# Minibinder Variants Against a Bacterial N-Acetyltransferase Domain-Containing Protein

The target was a bacterial N-acetyltransferase domain-containing protein.

Target sequence: MSDIQVRFATLQDAPAVAALHVSACRAAYEGQVPDAHWDATPMPKRVSFWKEAIEYGEPQVMVAVEGKDIVGFVGFDRSRDPKSKNTTGEIWAIYAAPDRIGQGIGLALWDAAREGLEDEDCTDVTVWLPLLHERTLRFHDLAGFKREMNTARTVPLGGVKVEEVRLKRKLG

Starting binder sequence: MNVAEIKAAIYNSADRREAAAIHKEARDTQRGLVESGKVDEESDAQFMRVVKYYFRFMWENYFRH

Predicted starting complex, target first:
């Protein structure tokens, strides 16, 4: 924990963000989504997406850094969910490197994203999470998010169906 | 720029490459306005609405997972 710094991503960070994102997803969905799904989108295309996203700030991206290493990232912005107030923020993604889970990286990223959303006058924030990802659900519960069970939905992913729910937390 | 038409074209695109090409054309148009000194707050706002839609579309359909 003690040497983790959080800062906005730069274009140079895009390859590390892309690699971390796909490795974290593969680990989180292990046993549910086939490996072939993750391999179907080549790394150069993943890198290109994150480079443009960082360049335009869509979403805003912050990275957690230990020494020279990117050990986590968070993507956040105002919510684009239907019927959202313009003061509702959204966490697009929040991940620590899979081999660094439980070391306070997620909390540091959440704190930075929360501050960024509050600086933009957001009064609440949402996130969509898979119902089977218990560690991630517990992290957000401990961070003060509440499940909005009436939002539960099934989405297709890699040839299987994944159930998701939206969580919400007040800010300020 | 016609934001609704561009969003509809992205929504109806056949694949990732076609969606990206539609966005690139909008971006190149906006860049041309900037370079010729014809950009204003309205054209920037219109382009940013396209940008915001495009990245959310690409995220949800191709890169979120």
């Amino acid at each position: 924990m003690s040497d983790i710094q959080v800062r906005f991503a730069t274009l140079q960070d895009a390859p590390a963000v892309a690699a971390l994102h796909v490795s974290a997803c593969r680990a989180a969905y292990e046993g549910q989504v086939p490996d072939a799904h993750w391999d179907a989108t080549p790394m150069p295309k993943r890198v290109s997406f994150w480079k443009e996203a960082i360049e335009y700030g869509e979403p805003q991206v912050m990275v957690a850094v230990e020494g020279k290493d990117i050990v986590g990232f968070v993507g956040f912005d105002r919510s684009r969910d239907p019927k959202s107030k313009n003061t509702t923020g959204e966490i697009w993604a929040i991940y620590a490197a899979p081999d660094r889970i439980g070391q306070g990286i997620g909390l540091a990223l959440w704190d930075a994203a929360r501050e960024g959303l509050e600086d933009e006058d957001c009064t609440d924030v949402t996130v969509w999470l898979p119902l089977l990802h218990e560690r991630t659900l517990r992290f957000h519960d401990l961070a003060g998010f509440k499940r909005e069970m009436n939002t539960a939905r099934t989405v297709p992913l890699g040839g299987v169906k994944v159930e998701e729910v939206r969580l919400k937390r007040k800010l300020g | 720029m016609n934001v609704a038409e561009i969003k509809a074209a992205i929504y109806n695109s056949a694949d990732r490459r076609e969606a990206a090409a539609i966005h690139k054309e909008a971006r190149d148009t906006q860049r041309g306005l900037v370079e010729s000194g014809k950009v204003d707050e309205e054209s920037d706002a219109q382009f940013m609405r396209v940008v915001k839609y495009y990245f959310r579309f690409m995220w949800e359909n191709y890169f979120r997972h």

All structures and effects on binding described here were computed rather than measured.

## R56H

Binder R56, in helix 3, formed a salt bridge with target E90 and lay against R80 and W92. One would expect the R56H variant to bind far more weakly than the template, meaning the best design so far. No reliable pose emerged. Histidine, shorter and mostly neutral, probably could not sustain the ion pair.

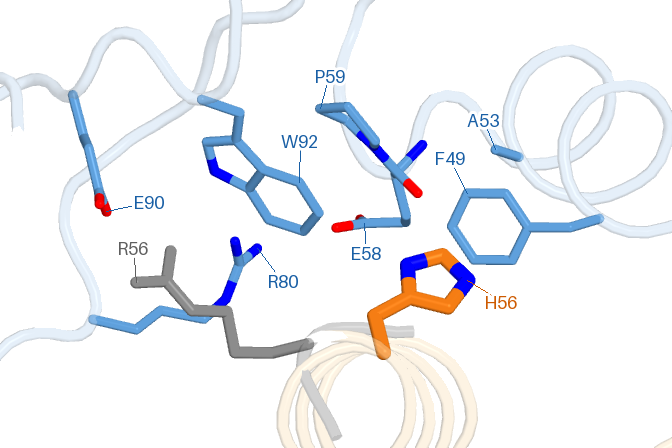
R56H overlaid on the template pose near target R80, E90 and W92, with the old side chain gray, the new one orange and target residues blue. The close-ups each come from a single predicted structure, whose polar contacts are dashed; the discussion ignores those that don't recur across predictions.

## R64H

In the binder's C-terminal loop, R64 paired with target E164, made a backbone hydrogen bond to H21 and lay near the like-charged R153. R64H sharply weakened predicted affinity. Its contacts were uncertain, but lost charge and reach offered a plausible explanation.

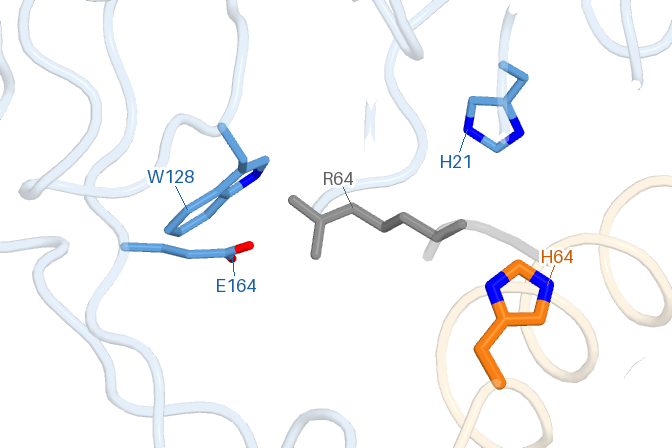
R64H overlaid on the template pose, with target H21, W128 and E164.

## Y62H/F63M/H65W

Binder Y62 grazed target T41, F63 rested on target R46 and F49, and H65 met target W38 and L157. According to the model, Y62H/F63M/H65W greatly weakened the interface. The binder could not be placed with confidence, and no single mutation could be blamed.

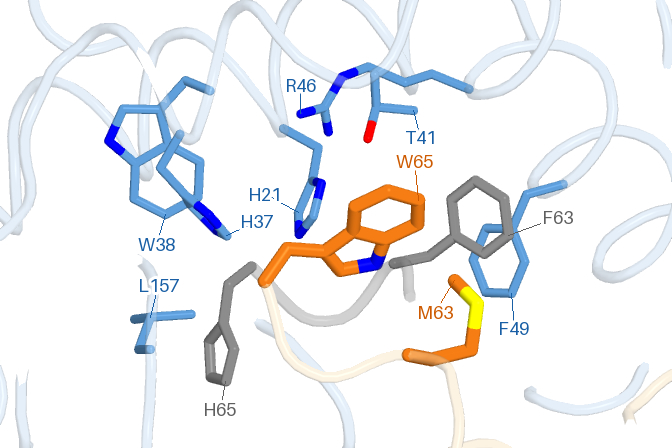
H65W and F63M, with target W38, R46, F49 and L157.

## H65I

Isoleucine replaced the binder's terminal histidine, which touched target W38 and L157. In comparison to the template, this variant showed a large predicted loss of affinity. No dependable pose was found; the site may favor a flat, polar ring over a branched hydrocarbon.

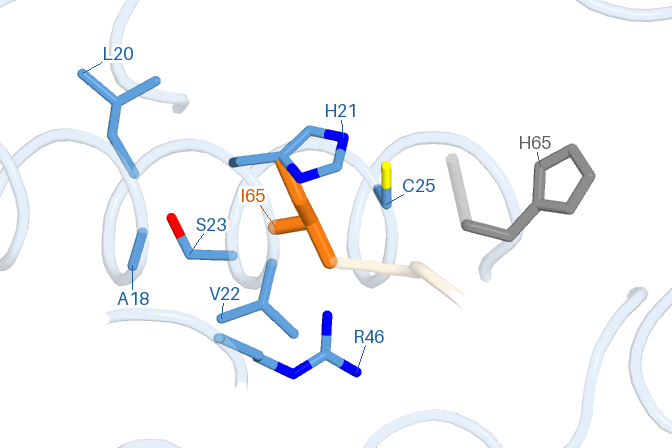
H65I overlaid on the template pose, with target H21, C25 and R46.

## F63I

Binder F63 lay at the end of helix 3, against target R46 and F49. Introducing F63I was predicted to lower binding severely. The binding mode was unresolved, though in this background the smaller side chain may have supplied too little packing surface.

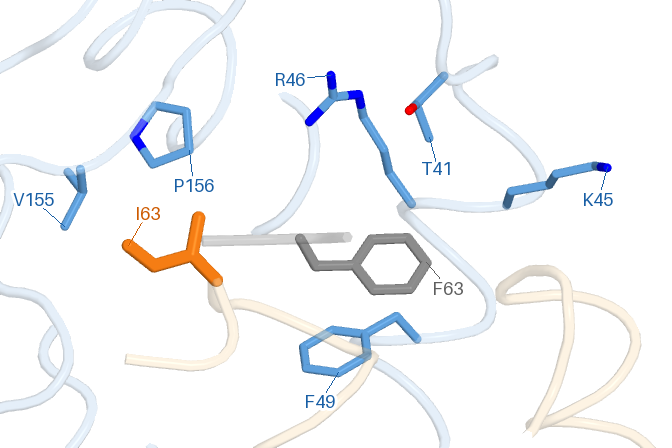
F63I overlaid on the template pose, with target K45, R46 and F49.

## E42L/V51I/F63I

Here F63I was joined by mutations at binder E42, which had no steady partner, and V51, which touched target Y56. One would expect this variant to bind about as tightly as the template, which was retained.

I63 kept target R46 and F49 and added a backbone hydrogen bond to R46, while I51 reached target Y56 and E58. Elsewhere, hydrogen bonds formed to target Y56 and T41, but binder K52 lost its salt bridge. The accompanying mutations apparently offset the cost of F63I, though neither was isolated.

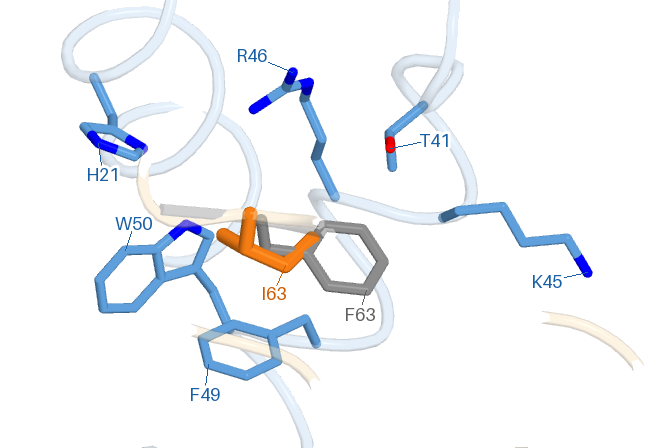
F63I within the triple variant, with target R46, F49 and W50.

## K52R/Y54N/R56N

Binder K52 and R56 formed salt bridges with target E58 and E90, respectively, while Y54 brushed target E52. K52R/Y54N/R56N markedly weakened computed affinity and left no trustworthy pose. Losing R56 may have been enough, given the result for R56H.

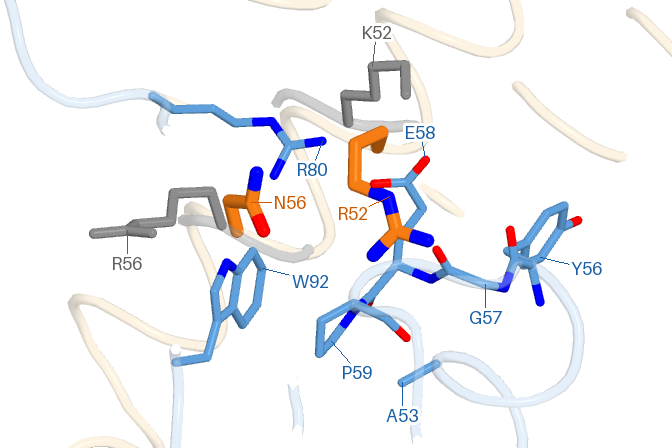
K52R and R56N overlaid on the template pose, with target E58, R80 and W92.

## R16Y/V51S/Y54K

Binder R16, in helix 2, lay against the like-charged target K45; V51 met target Y56, and Y54 skimmed target E52. In the model, R16Y/V51S/Y54K severely weakened the interface. The new contacts could not be assigned, although serine may have sacrificed nonpolar packing at position 51.

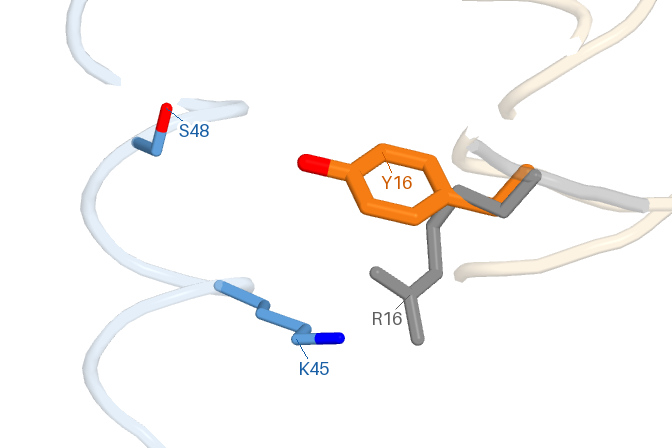
R16Y overlaid on the template pose, with target K45 and S48.

## F55M

Binder F55, in helix 3, sat among target E52, A53, Y56 and E58. Compared with the template, the binder carrying F55M showed a large predicted gain in affinity and became the new template.

Methionine exchanged target Y56 for F49 and kept the other neighbors. Its flexible chain probably fitted better than a rigid ring, outweighing the loss of binder K52's salt bridge to target E58.

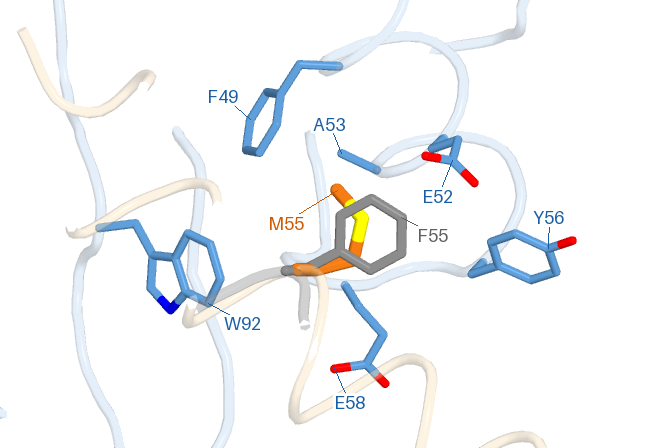
F55M, with target F49, E52, A53, Y56 and E58.

## F63I with M55

In the new template, binder F63 touched target T41, K45, R46 and F49. Introducing F63I was again predicted to lower binding steeply, and no credible pose resulted. M55 apparently did not compensate for the missing ring.

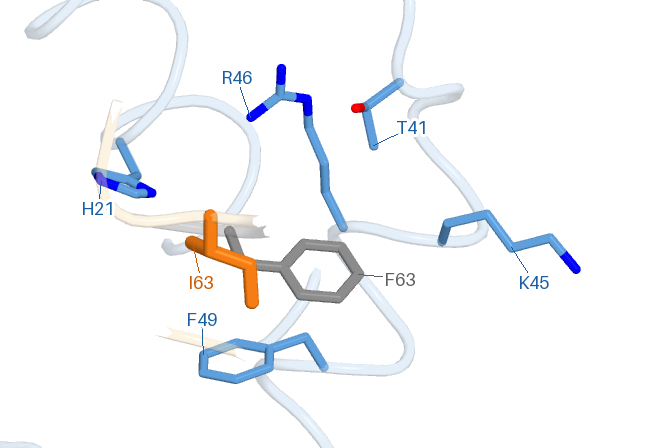
F63I overlaid on the template pose, with target T41, K45, R46 and F49.

## H23F

Binder H23, in helix 2, hydrogen-bonded to target E52. One would expect the H23F variant to bind more tightly than the template, and it was carried forward. Phenylalanine settled against target Y56, suggesting that aromatic packing was worth more here than a hydrogen bond for which water could compete.

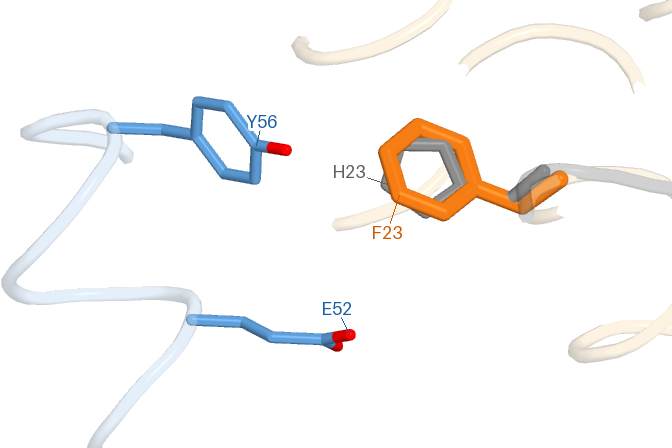
H23F, with target E52 and Y56.

## F47K

Binder F47, in helix 3, also leaned on target Y56. F47K greatly weakened predicted affinity. Lysine made no lasting target contact, so the loss probably reflected the removal of nonpolar cover from the tyrosine ring.

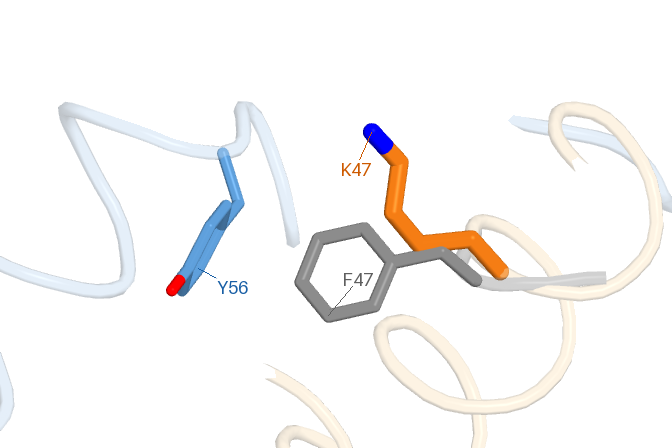
F47K, with target Y56.

## M55H/W59I/H65F

Binder M55 adjoined target F49 and A53, while W59 nestled among target H21, F49, W50, W92 and A93. Binder H65 now hydrogen-bonded to target Y29. The model indicated that M55H/W59I/H65F weakened the interface drastically, with no well-defined pose. Removing tryptophan from its aromatic pocket was a likely contributor, but was not tested alone.

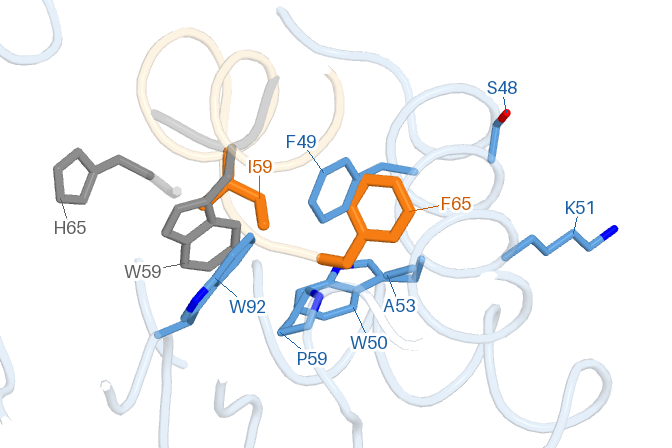
H65F and W59I overlaid on the template pose, with target F49, W50 and W92.

## R16F

Binder R16 now only grazed target T41 and K45. Relative to the template, the binder carrying R16F showed essentially no change in predicted affinity and was not adopted. The ring lay against target K45, a contact that seemed to add little by itself.

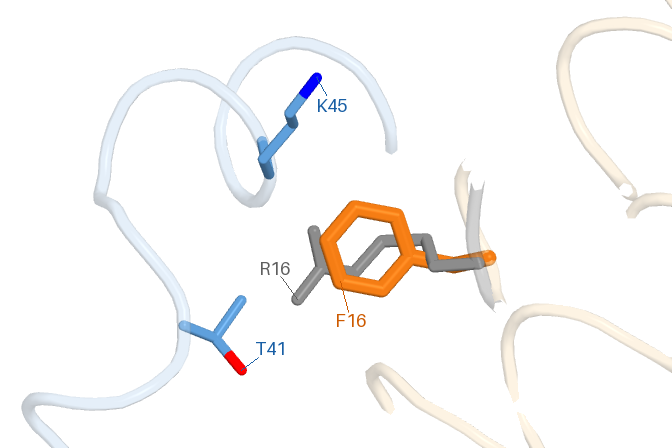
R16F, with target T41 and K45.

## R16Q

Glutamine next replaced the same lightly engaged arginine. Introducing R16Q was predicted to leave binding about the same, and the template stood. Q16 scarcely reached target K45, consistent with a tolerant position where charge mattered little.

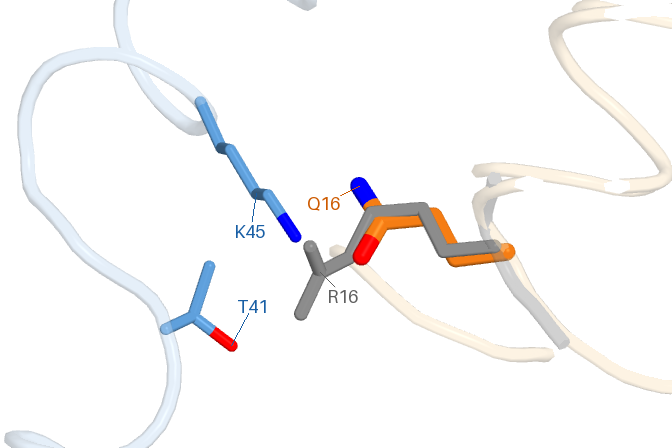
R16Q, with target T41 and K45.

## R64K

Binder R64 still paired with target E164 and made its backbone hydrogen bond to H21. One would expect the R64K variant to bind about as tightly as the template, which was kept.

Lysine preserved the hydrogen bond but lost the salt bridge, so that particular pair appeared dispensable. The contrast with R64H suggested a preference for a long, flexible, positively charged side chain.

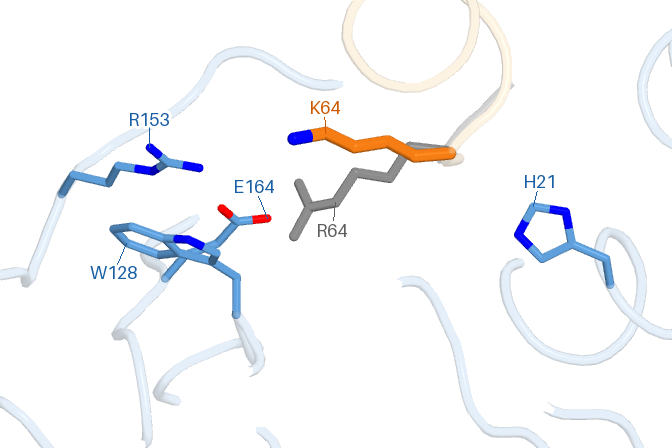
R64K, with target H21, W128, R153 and E164.

## R16F/R49D/F63I

Binder R16 brushed target T41 and K45, R49 had no steady partner, and F63 lay against target R46 and F49. R16F/R49D/F63I improved predicted affinity, and all three mutations entered the template.

F16 met target P42 and K45, while I63 touched target R46, F49 and W50. Binder Y62 gained a backbone hydrogen bond to target T41, and H65 traded its hydrogen bond to target Y29 for bonds to H37 and E164. The binder's C-terminal end may thus have seated better. No single mutation could take the credit: R16F alone had been neutral, F63I alone had been costly in earlier templates, and the contacts did not explain any role for D49.

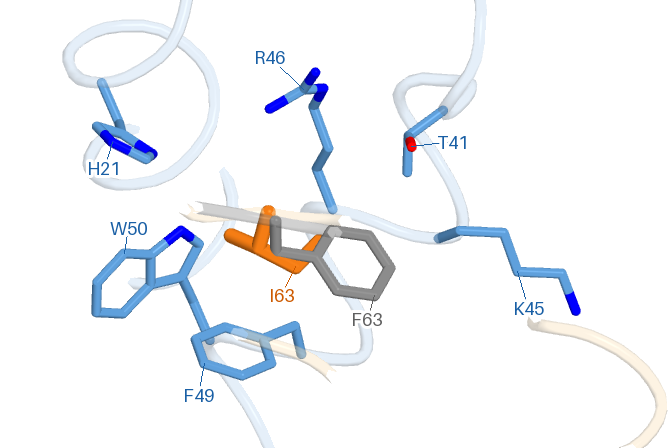
F63I within the triple variant, with target T41, R46, F49 and W50.

## V51W/W59L/H65I

Binder V51 touched target Y56, W59 occupied the aromatic pocket, and H65 engaged target H37, L157 and E164. In the model, V51W/W59L/H65I greatly weakened the interface, and its pose remained uncertain. Crowding at position 51, an underfilled pocket and lost terminal hydrogen bonds were all possible causes.

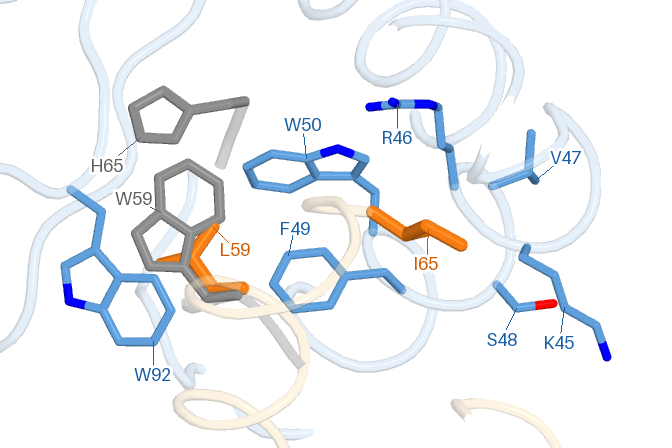
H65I and W59L overlaid on the template pose, with target F49, W50 and W92.

## R16F/H23F/R49D/F55M/F63I

The best design combined these mutations and was predicted to bind far more tightly than the starting binder, with a confidently modelled interface.

Final binder sequence: MNVAEIKAAIYNSADFREAAAIFKEARDTQRGLVESGKVDEESDAQFMDVVKYYMRFMWENYIRH

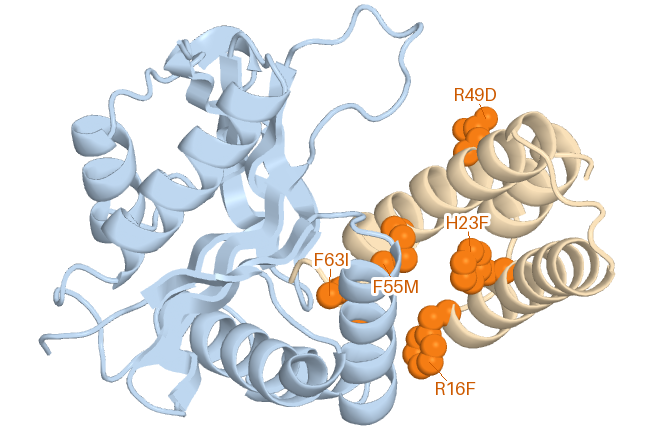
The final complex, with the target pale blue, the binder pale orange and side chains that differ from the start as orange spheres.

## What the Predictions Favor

The predictions favored a nonpolar face on binder helix 3, with tryptophan at 59 among target F49, W50 and W92, and flexible methionine rather than phenylalanine at 55. Target Y56 was best covered by nonpolar side chains, here binder F23, F47 and V51. Around this core, the preferred binder residues were arginine at 56 facing target E90, arginine or lysine at 64, and histidine at 65.

Binder position 16 tolerated charged, polar and aromatic side chains. Position 63 depended on context, accepting isoleucine only in combination with other mutations. The predictions argued against histidine at 56 or 64, lysine at 47 and isoleucine at 65. Smaller residues at 59 also fared poorly, although they were examined only alongside other changes.